Q: The starting design is an antibody Fv against the tail terminator from Methylobacteriaceae. How does it sit?

Target: MPSKREQVIEAVAALVKAALPKAAHYRNEVKQRTIPTNGYVNVDDGDPGDPEVTLNPTTWIYEHELPVEVAANAYGTKTAEQRLDAMLQAIGGAVAADRTLGGLCDYLQVSAAATEPLTAEGAKVSRLAVVGITAVYGTTDPLN

Starting design: VH: QITLKESGPTLVKPTQTLTLTCTVSGFSIKLYGIHWIRQPPGKALEWLGVIYTNRGTNYNAAFMSRLTITKDNSKNQVVLTMNNMDPVDTATYYCARFIRIMQAALYWGQGTLVTVSS VL: DIQMTQSPSSLSASVGDRVTITCKASQDIDSWLAWYQQKPGKAPKLLIYDASTRATGVPDRFSGSGYGTDFTFTISSLQPEDIATYFCQQGYSSEYTFGQGTKLEIK

This is the structural model for those sequences.
């Protein structure tokens, strides 16, 4: 059985994948060269940070922000800006529809992100954003 | 507006420890790794290392015995510590943000010249 | 570690000239090569990544090509503002390395 930390990461990745089923989905990808036609998403495990510890019972509460890299290129009549915005809206909508990851966490939140052009001559016009998805969850053991 | 700015001493004596701080605005170091790169006068750029979002680090093998990179997410700051400085370590030190798909640095600080001499 | 060798080390050309700089990697790096421009007293500016892809806002006169070990950077028509030092960088290995630079001057 995976740790609570691993279950939360997998659930965030699954939520994003369900929101963007046609995009390519990666986890902790360090070597990404191209943007597929339907874009990509890369979910990074991030840093759970320092927990808050409560008593009765002893509980380790994390505010765990996962970086989620989202990239799009222009396709058909839509610009890279429009397609990236649609992907971000889909992620935001998926989080808004399931703020607890089916009960895995107490609260799930997205950060606003600045988008950045990757535009290049001789290649497709493209854009990239990194959003933070923060899960607040408790566990009885920092490693479990 | 994305900015990175290096701060710290400009003169260090041999054997002393250098500590430089990269202060970042316009993005969060919780979401992006920060790299350190230096350039000795008139010479090539040398990549020193990186601290990732998860606080993991990767260091240039030539420097790893005396190099430490740490960060404070709440201050949006990354700190370079280099022990046992030598005159050959005189260089301009930069912090930078790489883009994963590029494997290249898109954003650079202005740099700070550190002179190591008696 | 992957060594990057640039040539020439310095170059003089006239406004309007075609300028070519080469970069050779000590091993196959596929297309993981970037080119930077650095003006005196300033940080490097990324021009080209993935061997041939221009970064946003980089003028059309800058181009790159190559694959494997041999790479070329070209300025199609040199402008006065292109006076700078140019560097290649490999991104194939997590331990990034840079060429020694090519100083470009205008006659």
């Amino acid at each position: 059985m995976p740790s609570k930390r691993e279950q939360v990461i997998e659930a965030v990745a699954a939520l994003v994948k369900a929101a963007l089923p046609k995009a390519a989905h990666y986890r902790n990808e360090v070597k990404q060269r191209t943007i597929p036609t339907n874009g990509y998403v890369n979910v990074d495990d991030g840093d759970p940070g320092d927990p808050e510890v409560t008593l009765n019972p002893t509980t380790w509460i994390y505010e765990h922000e996962l970086p989620v890299e989202v990239a799009a290129n222009a396709y058909g009549t839509k610009t890279a800006e429009q397609r990236l915005d649609a992907m971000l809206q889909a992620i935001g909508g998926a989080v808004a529809a399931d703020r607890t990851l089916g009960g895995l966490c107490d609260y799930l939140q997205v950060s606003a992100a600045a988008t950045e052009p990757l535009t290049a001559e001789g290649a497709k016009v493209s854009r990239l954003a990194v959003v933070g998805i923060t899960a607040v969850y408790g566990t009885t053991d920092p490693l479990n | 507006q994305i900015t990175l700015k290096e701060s710290g001493p400009t003169l260090v004596k041999p054997t002393q420890t250098l500590t430089l701080t990269c202060t970042v605005s316009g993005f969060s170091i919780k979401l992006y790794g920060i790299h350190w790169i230096r350039q000795p006068p008139g010479k090539a750029l040398e990549w020193l290392g990186v601290i990732y979002t998860n606080r993991g680090t990767n260091y240039n093998a030539a420097f790893m015995s005396r190099l430490t990179i740490t960060k404070d997410n709440s201050k949006n700051q990354v700190v370079l510590t280099m022990n046992n400085m030598d005159p050959v370590d005189t260089a301009t030190y930069y912090c930078a943000r790489f883009i994963r798909i590029m494997q290249a640095a898109l954003y650079w600080g202005q740099g700070t010249l550190v002179t190591v001499s008696s | 570690d992957i060594q990057m060798t640039q040539s020439p080390s310095s170059l003089s050309a006239s406004v309007g000239d075609r300028v070519t700089i080469t970069c050779k990697a000590s091993q196959d790096i596929d297309s993981w090569l970037a080119w930077y421009q650095q003006k005196p007293g300033k940080a490097p500016k990324l021009l080209i990544y993935d061997a041939s892809t221009r970064a946003t806002g980089v003028p059309d006169r800058f181009s790159g090509s190559g694959y494997g070990t041999d790479f070329t950077f070209t300025i199609s028509s040199l402008q006065p503002e292109d006076i700078a030092t140019y560097f290649c960088q490999q991104g194939y290995s997590s331990e990034y390395t840079f060429g020694q630079g090519t100083k470009l001057e205008i006659k």

A: Numbering runs sequentially along each chain, and residues without a chain label are the target's. Heavy-chain Leu31 and Tyr32 cover Val130, heavy-chain Ile101 lies against Ile35, and heavy-chain Arg55 and Arg97 pair with Asp47 and Glu116 respectively. The light chain meets the loops around Arg33 and Glu121. All structures and binding outcomes here are computed, so experiments might disagree.

Q: What about arginine in place of heavy-chain Thr53, with alanine in place of heavy-chain Met102?

A: The threonine hydrogen-bonds to Asp44 and touches Pro67; the methionine rests on Leu118. Predicted binding is greatly reduced, and the starting design stays. No reliable pose emerges, so crowding by arginine is only a guess.

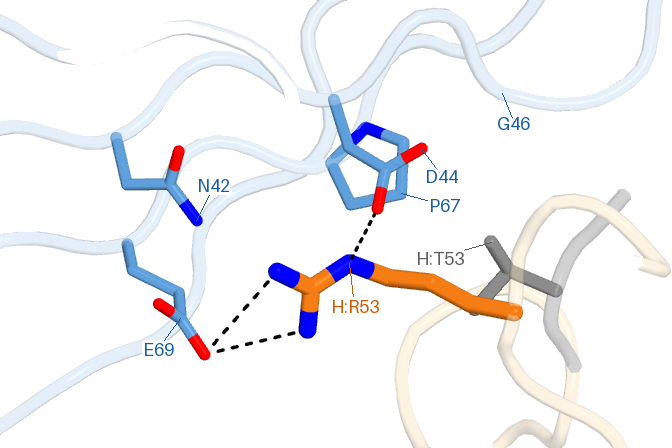
Arginine in place of heavy-chain Thr53, near Asp44 and Pro67, with the old side chain gray, the new orange and target residues blue. These views use one predicted model apiece and draw its polar contacts as dashes; some don't hold up in repeat predictions, and the text doesn't count them.

Q: And lysine in place of heavy-chain Arg100, with glycine in place of heavy-chain Gln103?

A: The arginine hydrogen-bonds to the backbone of Glu29, the glutamine to that of Val30. This mutant is strongly favored by the calculation and becomes the running best. Lysine keeps the Glu29 bond and adds a salt bridge to Glu69. Glycine only grazes Gln32, but may give the loop room to settle.

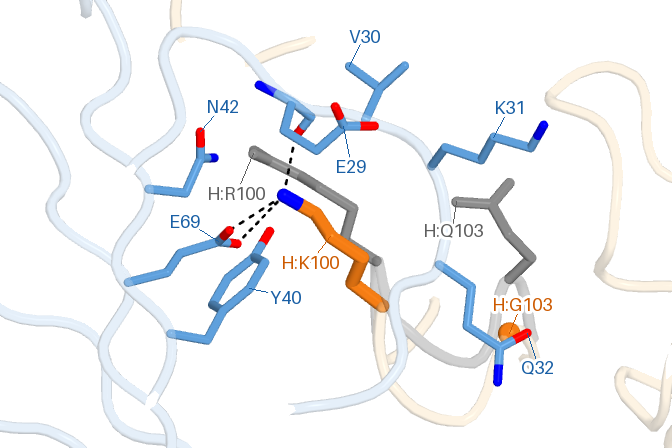
Lysine and glycine in place of heavy-chain Arg100 and Gln103, near Glu29, Gln32 and Glu69.

Q: Glutamine in place of heavy-chain Tyr107, and tyrosine in place of light-chain Thr53?

A: The original tyrosine brushes Glu116 and Pro117, while the threonine skirts the Glu121 loop. The mutant badly underperforms in silico. Its placement is too uncertain for contacts to explain why.

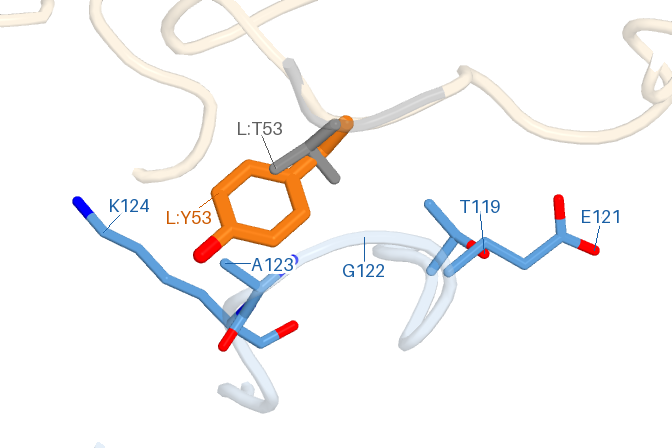
Tyrosine in place of light-chain Thr53, overlaid on the earlier pose near Thr119 and Glu121.

Q: How about threonine in place of light-chain Asp50, and asparagine in place of light-chain Ser94?

A: The aspartate just reaches Gln32 and Lys124; the serine has no lasting contact. Predicted binding is improved, and both substitutions carry forward. Threonine finds no steady partner and asparagine only skims Val30 through Gln32, so the benefit may be indirect: heavy-chain Tyr107 regains a hydrogen bond to Glu116.

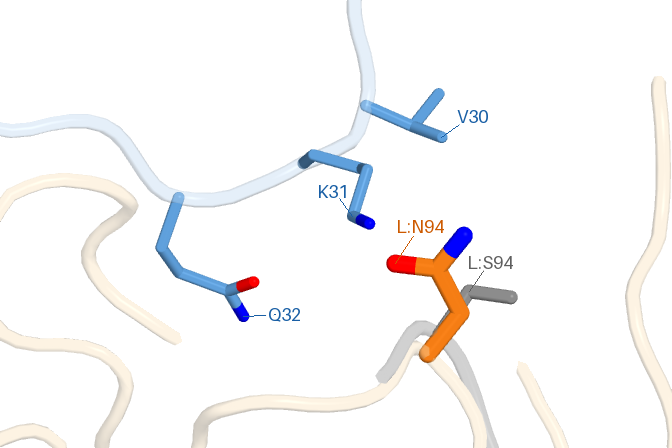
Asparagine in place of light-chain Ser94, near Val30, Lys31 and Gln32.

Q: Valine in place of heavy-chain Ile101, with phenylalanine in place of heavy-chain Tyr107?

A: The isoleucine nestles among Ile35, Leu118 and Ser126 through Leu128; the tyrosine bonds to Glu116. This is expected to be a weaker binder than the running best. Valine retains only Ile35 and Leu128, and phenylalanine meets Pro117 but lacks the bonding hydroxyl. Either loss could matter.

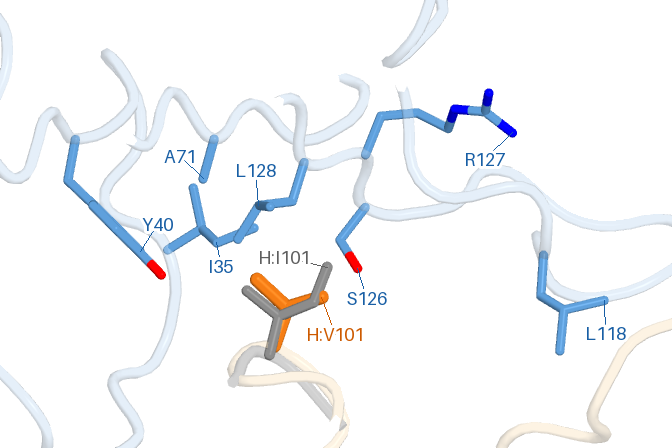
Valine in place of heavy-chain Ile101, near Ile35, Leu118 and Leu128.

Q: What of glutamine in place of heavy-chain Gly103, with serine in place of light-chain Trp32?

A: The glycine grazes Gln32, and the tryptophan lies against Gln32 and Arg33. The calculation strongly disfavors this mutant. Glutamine hydrogen-bonds to Lys31 and the Val30 backbone, but serine hardly reaches Arg33. The new bonds may not repay the lost aromatic surface and loop flexibility.

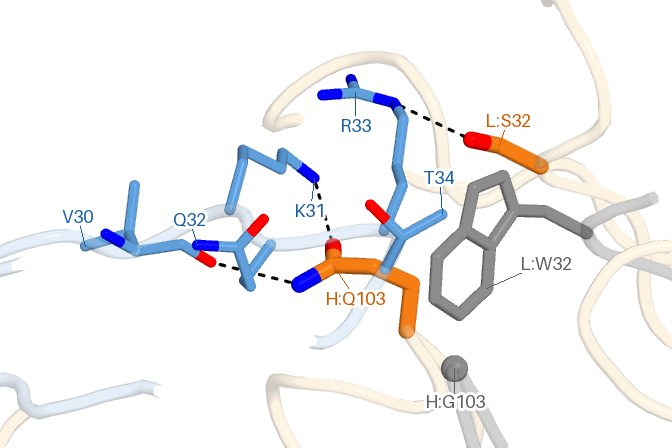
Glutamine in place of heavy-chain Gly103 and serine in place of light-chain Trp32, near Val30 through Thr34.

Q: Lysine in place of both heavy-chain Tyr52 and heavy-chain Arg55?

A: The tyrosine covers Val30, and the arginine pairs with Asp47. Predicted binding drops sharply. Lysine preserves that salt bridge, but the Val30 contact fades and heavy-chain Thr53 loses its Asp44 bond. Keeping the charge is apparently not enough for this loop.

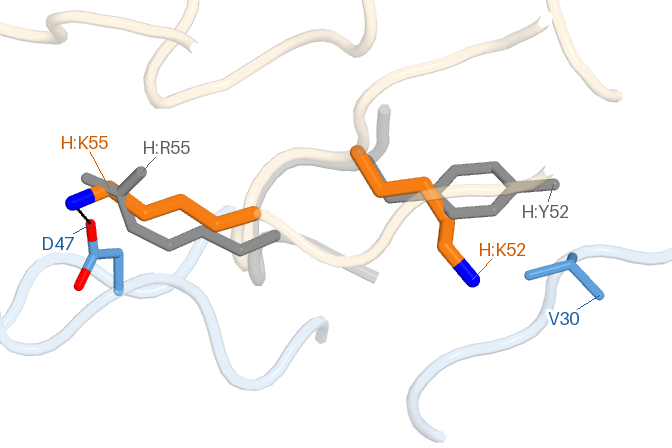
Lysines in place of heavy-chain Tyr52 and Arg55, near Val30 and Asp47.

Q: Isoleucine in place of heavy-chain Tyr107, and leucine in place of light-chain Asn94?

A: The tyrosine bonds to Glu116; the asparagine skims Val30 through Gln32. This mutant underperforms the running best in silico. Leucine settles against Val30 and Lys31, while isoleucine makes no steady contact. The lost hydrogen bond may outweigh the added packing.

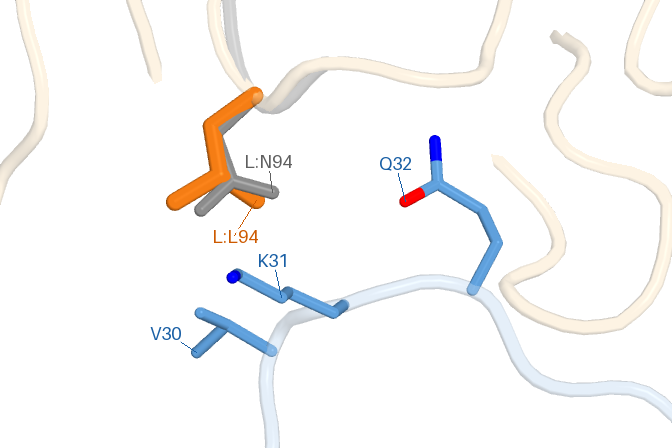
Leucine in place of light-chain Asn94, near Val30, Lys31 and Gln32.

Q: What happens with lysine in place of heavy-chain Ile99, and threonine in place of light-chain Ser52?

A: The isoleucine leans on Glu116; the serine has no stable partner. A much weaker binder is expected. Threonine stays unengaged, and although lysine forms a salt bridge with Glu116, contacts with Pro117 and Glu65 disappear elsewhere. Since heavy-chain Arg97 already pairs with Glu116, another charge may disturb more than it adds.

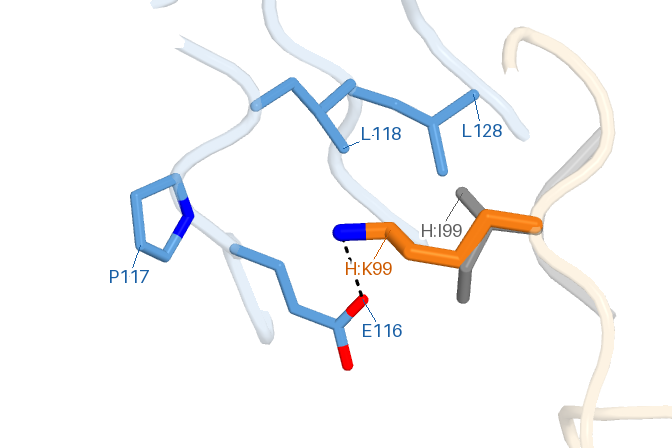
Lysine in place of heavy-chain Ile99, near Glu116 and Leu118.

Q: Lysine in place of heavy-chain Asn54, with glycine in place of heavy-chain Lys100?

A: The asparagine touches Gly46, and the existing lysine links Glu69 with the Glu29 backbone. The pair is heavily disfavored by the calculation. No dependable pose results, but glycine cannot supply that link, a plausible cause.

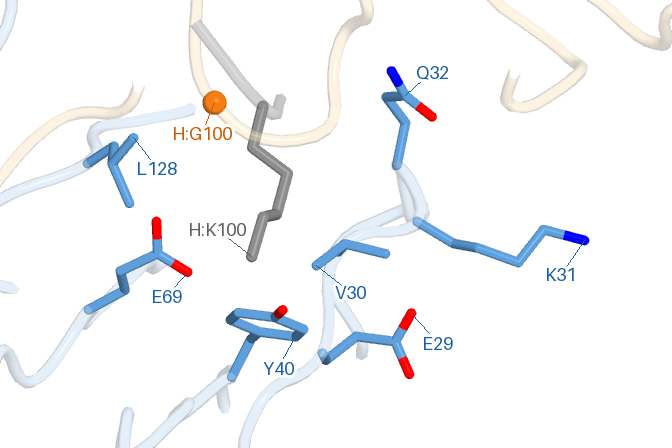
Glycine in place of heavy-chain Lys100, overlaid on the earlier pose near Glu29 and Glu69.

Q: And valine in place of heavy-chain Lys30, with leucine in place of heavy-chain Ile101?

A: The lysine only brushes Glu65 and Pro67; the isoleucine occupies the patch around Ile35 and Leu128. Predicted binding is reduced. Valine contacts Glu65, and leucine holds the patch except for Leu118. Polar links to Glu116 and Glu121 vanish elsewhere and may account for the decline.

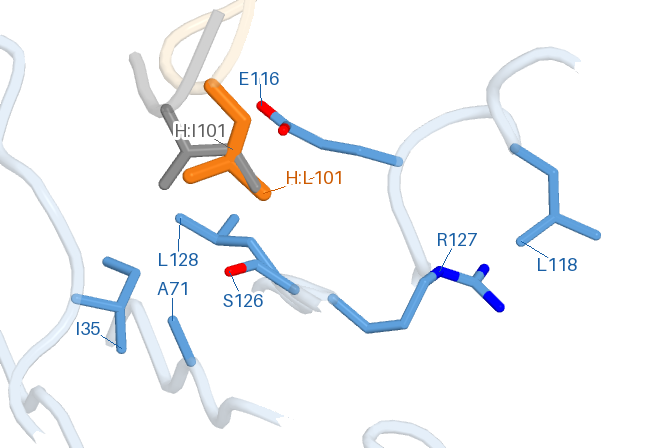
Leucine in place of heavy-chain Ile101, near Ile35, Leu118 and Leu128.

Q: Tryptophan in place of heavy-chain Ile101, with lysine in place of light-chain Arg54?

A: The isoleucine fills that same patch, and the arginine pairs with Glu121. In silico, the mutant falls far behind the running best. Tryptophan spreads to Arg33, Tyr40 and Ala71, while the new lysine loses the salt bridge. Neighboring heavy-chain contacts slip too, suggesting the ring is too bulky.

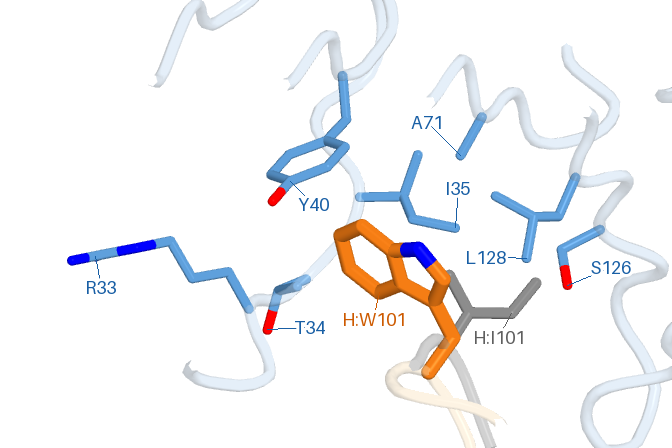
Tryptophan in place of heavy-chain Ile101, near Ile35, Tyr40 and Leu128.

Q: How about lysine in place of heavy-chain Tyr32, and isoleucine in place of heavy-chain Lys100?

A: The tyrosine rests on Val130; the existing lysine holds Glu29 and Glu69. Predicted binding is much reduced. The new lysine still touches Val130, and isoleucine lies along Glu29 through Lys31 with neither hydrogen bond nor salt bridge. Packing alone probably cannot replace those.

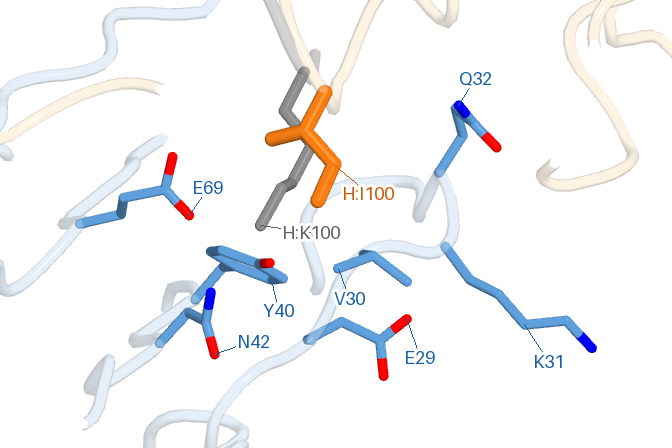
Isoleucine in place of heavy-chain Lys100, near Glu29, Val30 and Glu69.

Q: Alanine in place of heavy-chain Gly103, with valine in place of light-chain Thr53?

A: The glycine lightly touches Gln32, the threonine Thr119 and Glu121. Predicted binding is essentially unchanged, so the running best stays. Alanine meets Gln32 and valine Ala123, but light-chain Tyr96 releases Gln32. Gains and losses seem to cancel.

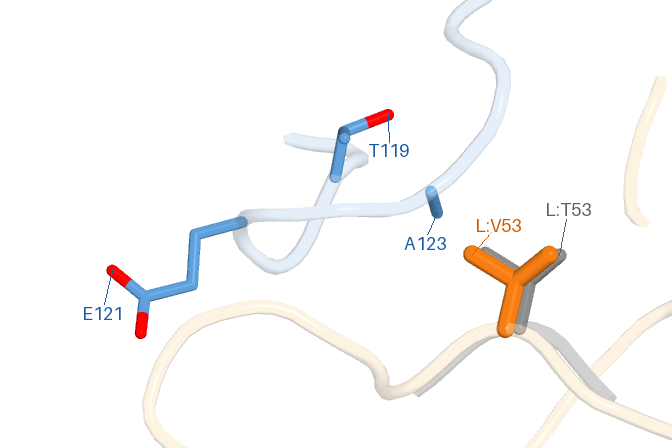
Valine in place of light-chain Thr53, near Thr119, Glu121 and Ala123.

Q: Phenylalanine in place of heavy-chain Tyr32, with leucine in place of heavy-chain Ile101?

A: The tyrosine sits on Val130, the isoleucine among Ile35, Leu118 and Leu128. This mutant is expected to be a stronger binder and becomes the running best. Phenylalanine spans Ala114, Glu116 and Val130, while leucine contacts Ile35, Thr119 and Leu128. The same leucine appears in a disfavored mutant, so the ring's broader packing may be responsible, though neither substitution is tested alone.

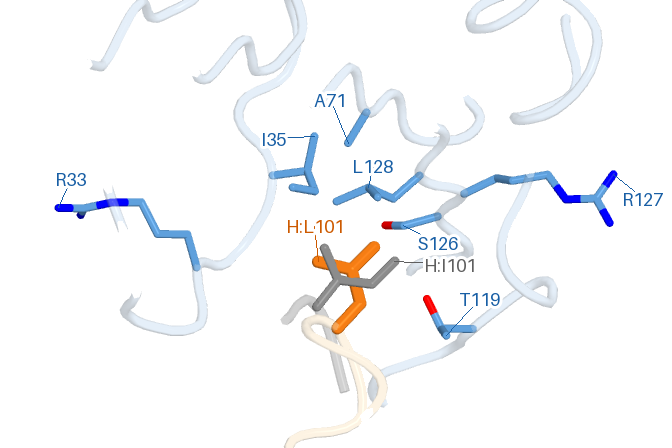
Leucine in place of heavy-chain Ile101, near Ile35, Thr119 and Leu128.

Q: Which design is best overall?

A: That one, with a confidently modelled interface and predicted binding far above the start. It carries heavy-chain Phe32, Lys100, Leu101 and Gly103, plus light-chain Thr50 and Asn94.

Final design: VH: QITLKESGPTLVKPTQTLTLTCTVSGFSIKLFGIHWIRQPPGKALEWLGVIYTNRGTNYNAAFMSRLTITKDNSKNQVVLTMNNMDPVDTATYYCARFIKLMGAALYWGQGTLVTVSS VL: DIQMTQSPSSLSASVGDRVTITCKASQDIDSWLAWYQQKPGKAPKLLIYTASTRATGVPDRFSGSGYGTDFTFTISSLQPEDIATYFCQQGYSNEYTFGQGTKLEIK

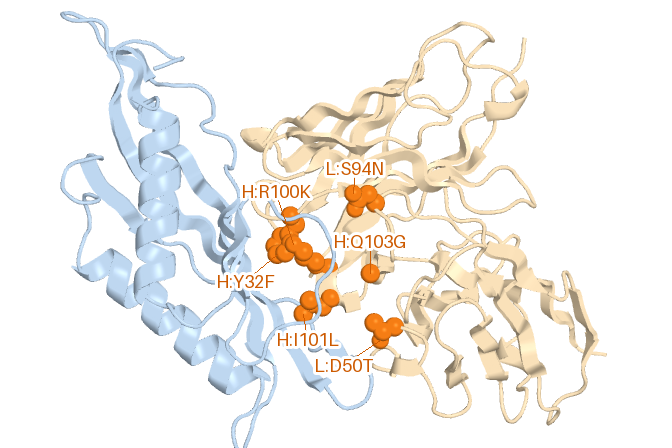
The final complex, with the target pale blue, the binder pale orange and side chains differing from the start as orange spheres.

Q: What does this target want from a binder?

A: The predictions favor well-placed positive charges: heavy-chain Lys100 at Glu69, heavy-chain Arg55 at Asp47 and heavy-chain Arg97 at Glu116. They also favor an aromatic ring at heavy-chain 32 over Val130, leucine or isoleucine at heavy-chain 101 between Ile35 and Leu128, and a small residue at heavy-chain 103. Heavy-chain Thr53 hydrogen-bonds to Asp44, and light-chain Tyr49, Thr50 and Thr53 bond to the target's Ala120 backbone.

They disfavor mutants that remove the rings of heavy-chain Tyr52 or light-chain Trp32, replace heavy-chain Lys100 or Tyr107, put valine or tryptophan at heavy-chain 101, or add positive charge at heavy-chain 53 or 99. Because the substitutions come in pairs, each single-position preference remains an inference.